Designing a minibinder against a helix-turn-helix protein

Helix-turn-helix target: MSGDNGEDEIDGPGMNVRVKEFLFRSRTAPTRATTQATHVRDRKFNGSTKAMAAAYGVTPRTVSRWIDGSRKPVKYADRLQRDATEVQTTPRGRERRAREMEARGDRSGIGARVGRAHTFQVRGSDAVRARDIYLDLTGAQVAALARATEESEVQGIIKQALADNFNGGSVYGGFSADDFEFDIDDVDYSGS

Starting binder: KIELNKSNWKEFAKALIKFFEKNKGYDDEERVKELADFVDENFSIESEEFKDLLEQLREAPKKYTLKEAVLEVAFAANEYAYENQ

Co-folded model of the target and the binder:
């Protein structure tokens, strides 16, 4: 059981669960066995058919036949699907996803709703005013989220995106990332 | 007047930043009241919560620094513009 995630850290500590669920869900993983096998070989086993074969307990020829489609991995189909999903979050998988997002340019089509955000307590009130705050993310910002390995990196990216959004593209920059406080798990991502 | 919506939110934000730059360093109490008037004069926002915020700025400006008031207006306006209700 634990050997399935042996030496490659596919889902390491610190990756934010909301970013993972949005950018790296099973529905974004390949569904064809040939593609699954190719991705697992390339991303988990560094292109080595021999290493993949050893890990699966099959011959290298069997792995080659999965990849070219001449043999279906019936016994190993579920494991192959899980591995193909998990390699999306490896360093190579995250970099590939990040490059896809960068290619979208300034308008990624992805937005964020930052739930219950606030900046300060209003004088003379015990209540902290919190609001849902909405922003549109650039491809570069989504790419940074895909590459992030720590929740503090995700929070910093969203804080800066909020500041950029509220500055309205002004070079003045009256707001800074430190003007925003929120729970990183209250951020909901949307778009395609 | 401009009716605030998602498509012009960034122009609203720019206007708030310009107001803040021109007015920081002066008496905050008077600038906070002027912020409320500035928003009413330039933008149409059909939200009772937002209208209540502007009245709070006029009636109790000492509860805010100018930066705090600008941030509160920006937060409320962003929420309105994206929720459009």
């Amino acid at each position: 059981m634990s050997g399935d995630n042996g030496e490659d850290e596919i889902d390491g500590p610190g990756m934010n669960v909301r970013v993972k669920e949005f950018l790296f869900r099973s529905r974004t993983a390949p569904t064809r066995a040939t593609t699954q096998a190719t991705h697992v070989r390339d991303r988990k086993f560094n292109g080595s058919t021999k290493a993949m074969a050893a890990a699966y307990g099959v011959t290298p020829r069997t792995v080659s036949r999965w990849i070219d489609g001449s043999r279906k991995p019936v016994k190993y189909a579920d494991r192959l699907q899980r591995d193909a999903t998990e390699v999306q979050t490896t360093p190579r998988g995250r970099e590939r996803r990040a490059r896809e997002m960068e290619a979208r340019g300034d308008r990624s089509g992805i937005g964020a709703r930052v739930g219950r955000a606030h900046t300060f307590q209003v004088r003379g009130s015990d209540a902290v005013r919190a609001r849902d705050i909405y922003l549109d993310l650039t491809g570069a910002q989504v790419a940074a989220l895909a590459r992030a390995t720590e929740e503090s990196e995700v929070q910093g990216i969203i804080k800066q995106a909020l500041a950029d959004n509220f500055n309205g593209g002004s070079v003045y920059g009256g707001f800074s990332a430190d003007d925003f406080e929120f729970d990183i798990d209250d951020v909901d991502y949307s778009g395609s | 007047k401009i009716e605030l919506n998602k498509s012009n939110w960034k122009e609203f934000a720019k206007a708030l930043i310009k107001f803040f730059e021109k007015n920081k360093g002066y008496d905050d109490e008077e600038r906070v009241k002027e912020l409320a008037d500035f928003v009413d004069e330039n933008f149409s926002i059909e939200s009772e919560e937002f209208k209540d915020l502007l009245e709070q700025l006029r009636e109790a400006p000492k509860k805010y620094t100018l930066k705090e008031a600008v941030l509160e207006v920006a937060f409320a306006a962003n929420e309105y513009a994206y929720e459009n209700q």

All structures and outcomes here are computational predictions about the interface, not measurements.

1. Up, down, or flat: how does the binder variant K14→N/Y64→L/N78→T affect predicted binding? Prediction: Down. In the starting design, binder N78 on helix 4 hydrogen-bonds to the backbone of target Y134 and rests against target F166. Threonine loses the bond and only grazes that ring, perhaps for lack of reach. Binder N14 also loosens the contact with target G168, so the cause is not isolated. The starting design remains the current lead.

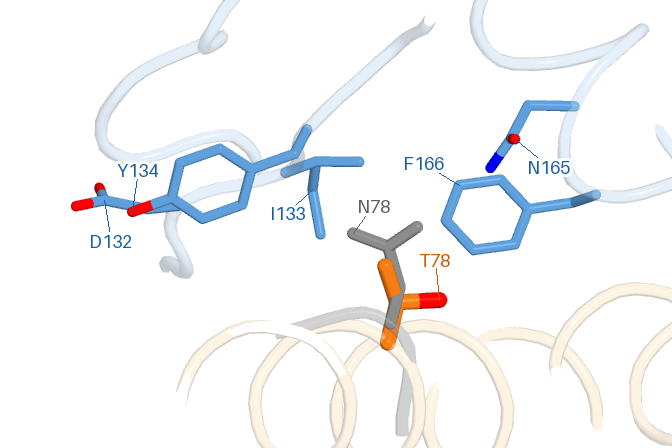
Binder edit N78→T near target I133, Y134 and F166, with the old side chain gray, the new one orange and target residues blue. Here and below, any dashes link polar atoms that lie close in one sampled model; the description keeps to bonds found in a majority of the models.

2. Where does A13→S/I17→T/Y82→L stand relative to the current lead in predicted binding? Prediction: Far behind. In the lead, binder A13 meets target F166, binder I17 meets target N167, Y172 and F175, and binder Y82 meets target Y134 and D136. The variant cannot be placed reliably on the target. Polar side chains on helix 1 may suit that aromatic surface poorly.

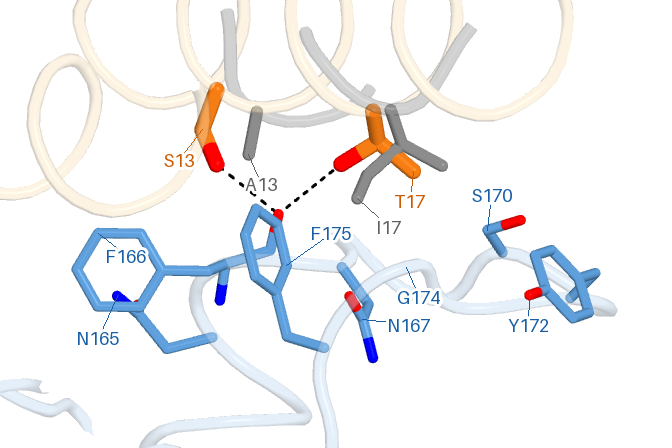
Binder edits I17→T/A13→S near target F166, Y172 and F175.

3. Would I17→Y/F20→Y/N78→F be expected to bind more weakly than the current lead, or more strongly? Prediction: More weakly, most likely. Binder Y17 leaves target N167 and F175 for G173 and G174, while binder Y20 makes little contact. Binder F78 packs broadly, but its side chain cannot hydrogen-bond to target Y134. The added bulk apparently fails to repay these losses.

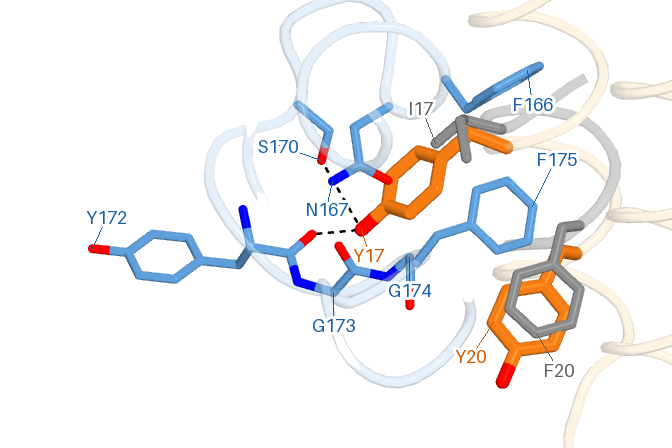
Binder edits I17→Y/F20→Y near target Y172, G173, G174 and F175.

4. Is E21→Q/K63→E/A76→V modelled as a poorer binder than the current lead? Prediction: No, a roughly equivalent one. Binder Q21 adds a hydrogen bond to the backbone of target G173, binder E63 stays peripheral, and binder V76 touches target R131 as alanine did. The edits are not kept.

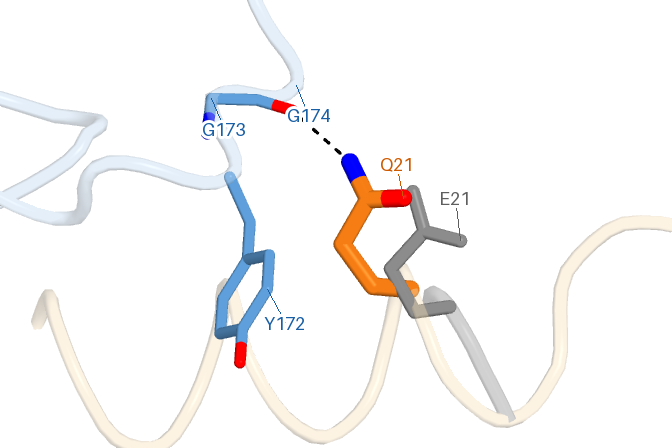
Binder edit E21→Q near target Y172, G173 and G174.

5. Does L53→Y/K63→M/Y82→A send predicted binding up or down, or leave it flat? Prediction: Down. Binder Y53 gains contact with target R129, and binder M63 only skims the surface. Binder A82 still touches target Y134 but loses the hydrogen bond to target D136. Removing the ring beside Y134 is a plausible cost.

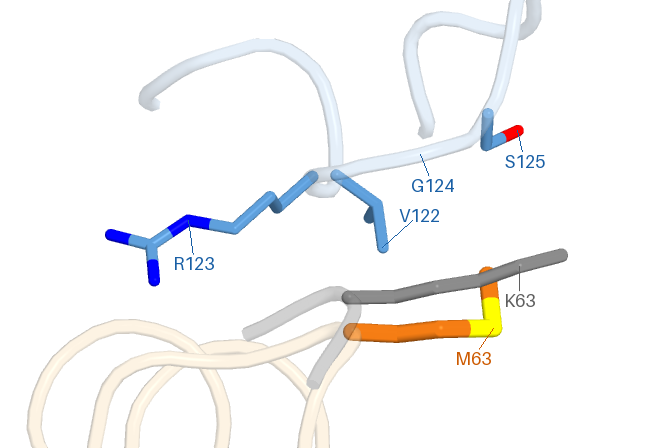
Binder edit K63→M near target V122, R123 and S125.

6. Where does W9→F/F20→Y/A76→V stand against the current lead in modelled binding? Prediction: About level. Binder F9 covers target F166 as tryptophan did, suggesting that a smaller ring suffices. Binder Y20 finds no lasting partner, and binder V76 stays against target R131. The lead is unchanged.

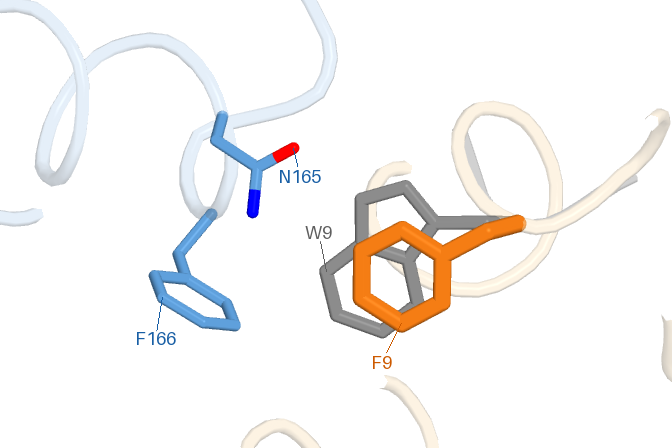
Binder edit W9→F near target N165 and F166.

7. Would E21→Q/E49→D/F75→M give weaker or stronger predicted binding than the current lead? Prediction: Stronger, most likely. Binder Q21 hydrogen-bonds to the backbone of target Y172, and binder D49 on helix 3 turns a glancing contact with target R131 into a salt bridge. Binder M75 gives up target R131 and F180 but keeps A117, H118, T119, I133 and F166, where a flexible nonpolar chain may fit comfortably. Any of these could contribute, and all three edits enter the new lead.

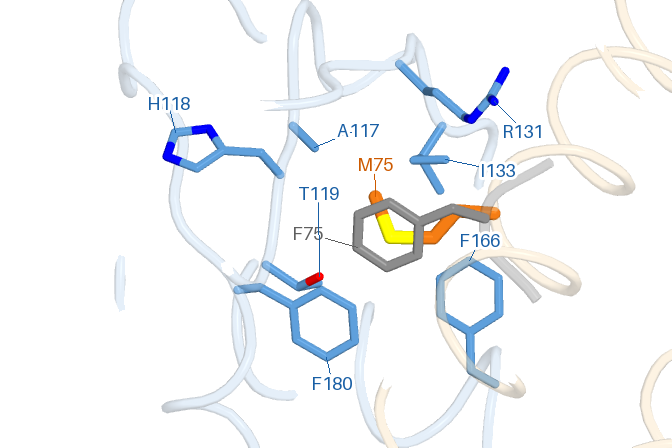
Binder edit F75→M near target A117, H118, T119, I133 and F166.

8. Is Y64→F/E68→D/Y82→H expected to be a poorer binder than the current lead? Prediction: No, about equivalent. Binder F64 shifts from target V122 to F120 and V128. Binder D68 loses a salt bridge to target R123, and binder H82 stays against target Y134 without bonding to D136. New salt bridges from binder D49 and E79 to target R129 may compensate. The edits are dropped.

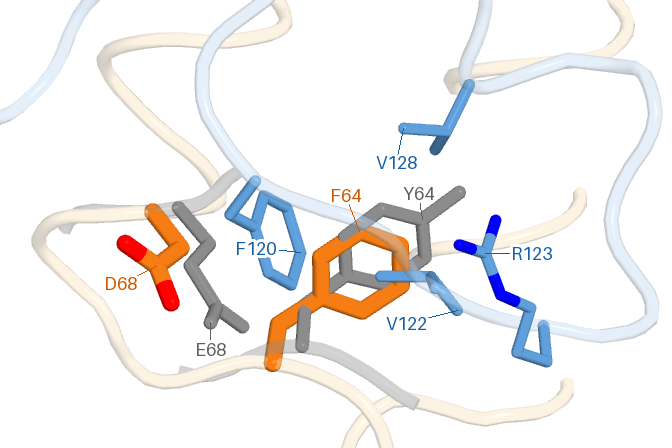
Binder edits Y64→F/E68→D near target F120, V122, R123 and V128.

9. Up, down, or flat: what does K24→R/E72→R/N78→D do to computed binding? Prediction: Sharply down. Binder R72 loses glutamate's hydrogen bond to target T119 and brings positive charge toward an arginine-rich surface. Binder D78, lacking an amide donor, no longer bonds to the backbone of target Y134. Either could explain why the whole binder shifts, whereas binder R24 stays clear of the target.

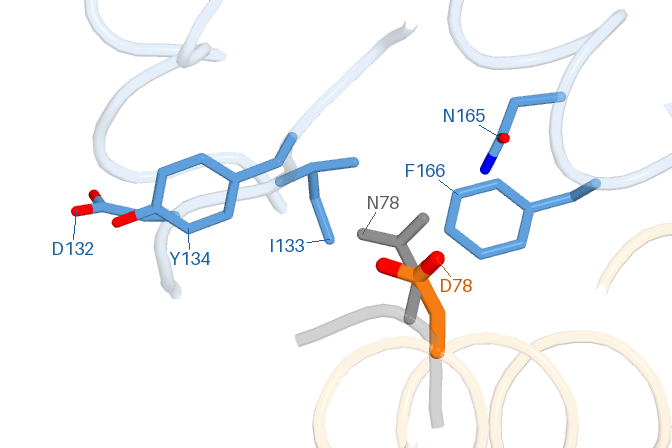
Binder edit N78→D near target Y134 and F166.

10. Where does F20→I/L71→R/E83→Y fall relative to the current lead in predicted binding? Prediction: Behind. Binder L71 nestles among target T119, F166, F175 and F180. Arginine gains a salt bridge to target D179 but leaves F166 and F180, probably a poor trade in a hydrophobic patch. Binder Y83 also loses glutamate's hold on target Y134, while binder I20 settles against target G173.

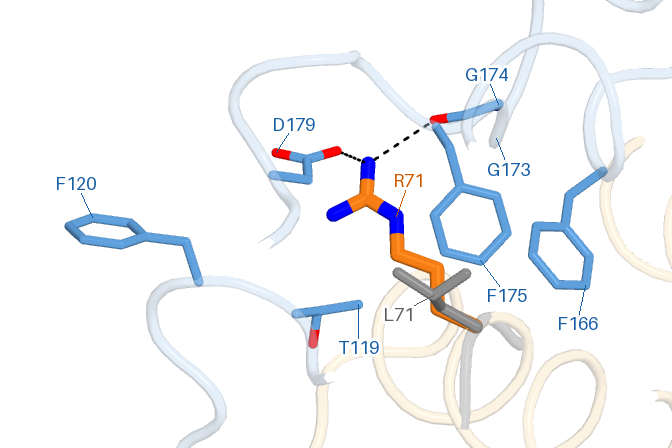
Binder edit L71→R near target T119, F166, F175 and D179.

11. Would modelled binding be weaker or stronger for I17→Y/Q21→L/L53→Y than for the current lead? Prediction: Much weaker, most likely. Binder Y17 gains a hydrogen bond to the backbone of target G174 but loses target F166. Binder L21 cannot keep glutamine's bond to target Y172. These losses seem to outweigh the gains, which include binder Y53 lying against target R129.

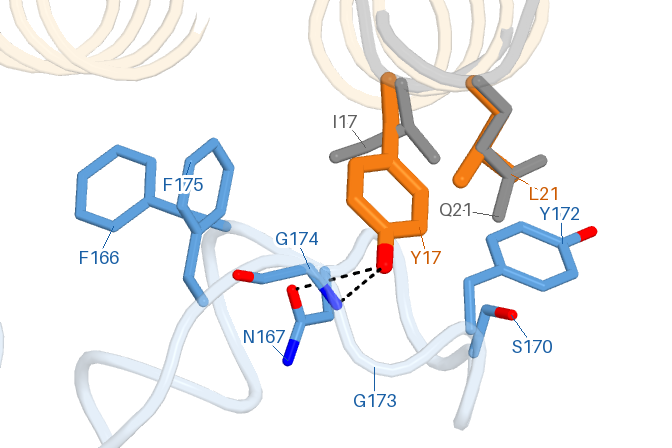
Binder edits I17→Y/Q21→L near target F166, Y172 and G174.

12. Is L53→K/L71→D/E83→F computed to be a poorer binder than the current lead? Prediction: Yes, far poorer. Binder D71 places a charge in the hydrophobic patch and loses target F166 and F180. Binder K53 bonds to the backbone of target A127 but approaches the like-charged R131, and binder F83 cannot hydrogen-bond to target Y134. Each edit may add to the cost.

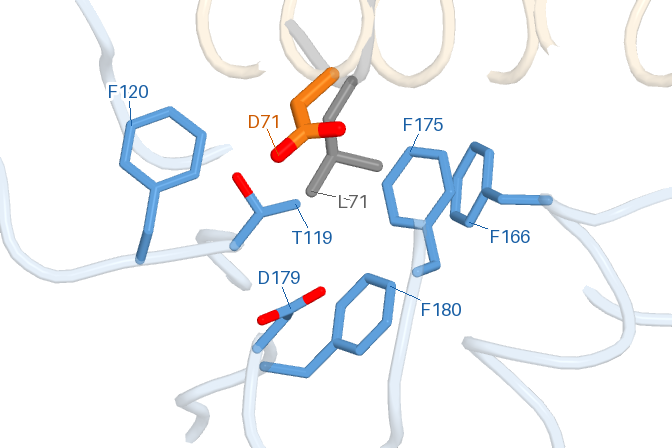
Binder edit L71→D near target F166, F175 and F180.

13. Is predicted binding up, down, or flat with L53→Q/K62→E/E79→D? Prediction: Far down. Binder positions 53 and 62 remain marginal, so position 79 is the likeliest cause. Binder E79 forms a salt bridge with target R131 and bonds to the backbone of target D132. The shorter aspartate does neither, and binder E83 also lets go of target Y134.

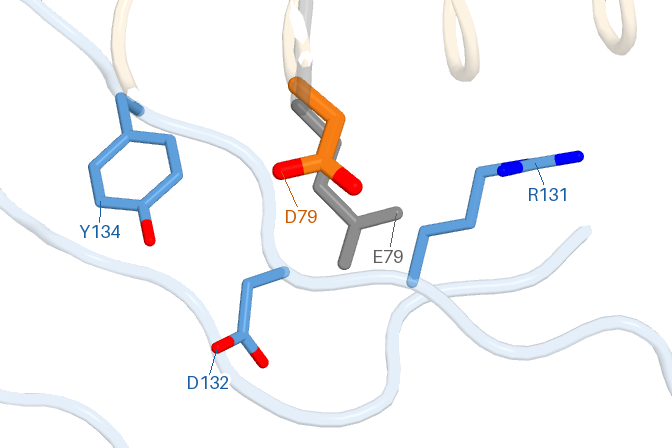
Binder edit E79→D near target R131, D132 and Y134.

14. Where does K63→Y/A76→Q/E79→Y stand against the current lead in expected binding? Prediction: Behind. Binder Y63 trades target V122 and R123 for G124. Binder Y79 touches target R131 and D132 without polar bonds, binder Q76 scarcely meets R131, and binder D49 loses its salt bridge. Larger side chains may disturb the fit around that target arginine.

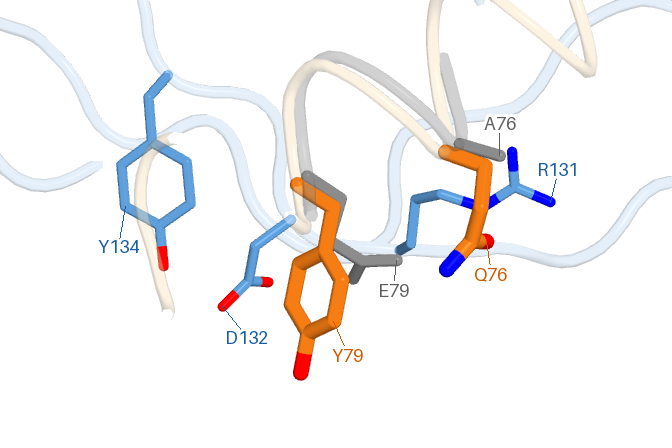
Binder edits E79→Y/A76→Q near target R131 and D132.

15. Would S47→G/M75→F/Y82→R be predicted to bind more weakly or more strongly than the current lead? Prediction: Much more weakly, most likely. Binder F75 regains target R131 and F180 but loses A117, and binder R82 forfeits the bond to target D136. Binder D49 and N78 also lose their polar links to target R131 and Y134, respectively. Binder G47 makes no stable contact but could loosen its loop, so no single edit can be blamed.

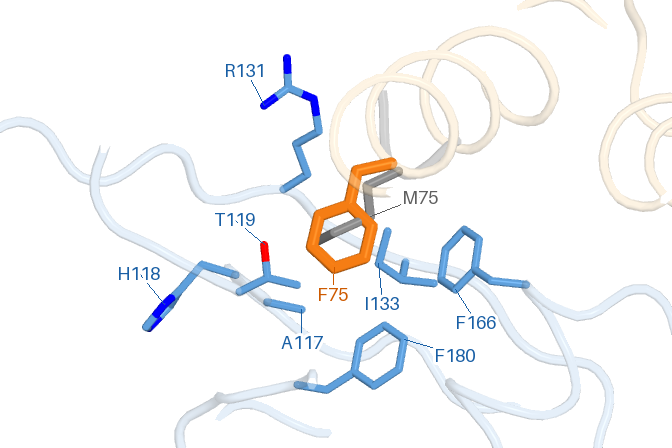
Binder edit M75→F near target A117, R131, F166 and F180.

16. Is M75→T/N78→S/Y82→M modelled as a poorer binder than the current lead? Prediction: Yes, much poorer. Binder T75 loses target A117, H118 and I133. Binder S78 and M82 lose the hydrogen bonds to target Y134 and D136, respectively. Smaller side chains probably leave this face of helix 4 underpacked.

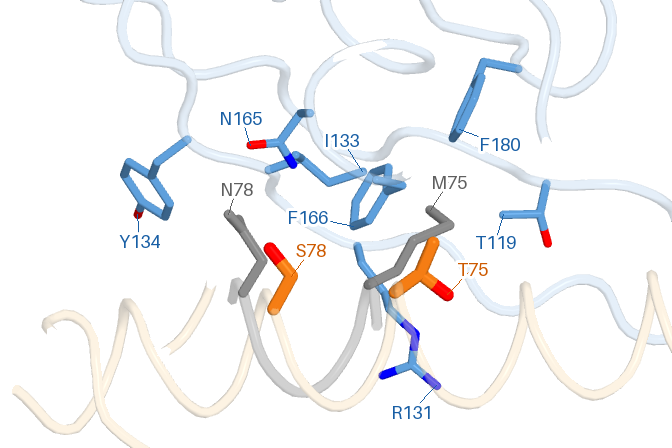
Binder edits M75→T/N78→S near target T119, I133, Y134 and F166.

17. Up, down, or flat: how does E3→V/W9→F/E79→Q affect predicted binding? Prediction: Up. Binder V3 lies off the interface, and binder F9 keeps target F166 while releasing N165. Binder Q79 lies against target R131 and D132 without glutamate's salt bridge or hydrogen bond. Removing the charge beside D132 while preserving length may explain the gain, though that edit is not tested alone. This variant becomes the current lead.

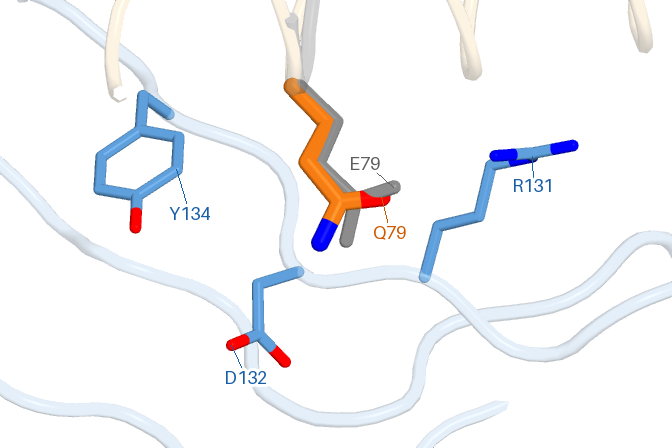
Binder edit E79→Q near target R131, D132 and Y134.

18. Where does Q21→E/K51→D/A76→V stand relative to the current lead in computed binding? Prediction: Behind. Binder E21 loses the bond to the backbone of target Y172, plausibly because it lacks glutamine's donor. Binder D51 has no lasting target contact. Binder V76 still meets target R131, but binder Q79 slips off that residue and binder M75 off target A117, so valine may contribute too.

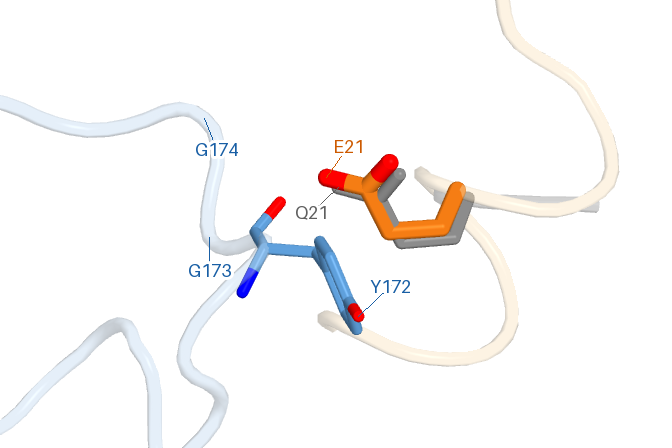
Binder edit Q21→E near target Y172, G173 and G174.

The best design is variant 17, which carries E3→V/W9→F/E21→Q/E49→D/F75→M/E79→Q. It is predicted to bind far better than the start, with a confidently modelled interface.

Final binder: KIVLNKSNFKEFAKALIKFFQKNKGYDDEERVKELADFVDENFSIESEDFKDLLEQLREAPKKYTLKEAVLEVAMAANQYAYENQ

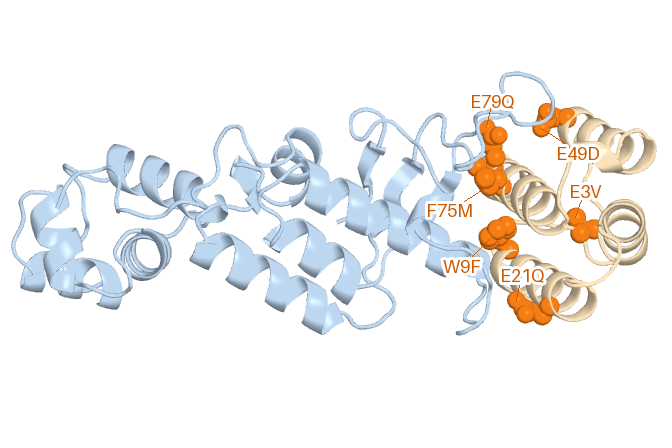
The final complex, with the target pale blue, the binder pale orange and side chains that differ from the start as orange spheres.

The predictions favor a nonpolar core over target F166 and F175, built from binder F9, I17, V70, L71, A74 and M75. Medium-sized aliphatic side chains appear to suit positions 17 and 71, flexible methionine suits 75, and either phenylalanine or tryptophan serves at 9.

Around that core, they favor amides at binder 21 and 78 to bond with the backbone of target Y172 and Y134, aspartate at binder 49 to pair with target R129 and R131, and neutral glutamine at binder 79 beside target D132. A ring at binder 82 and glutamate at 83 hold target Y134.

Because the edits come in groups, the cautions are inferences. On the binder, the predictions argue against charge at 71, arginine at 72, tyrosine or threonine at 17, short side chains at 75 or 79, a bulky ring at 79, replacing N78, and removing the ring at 82.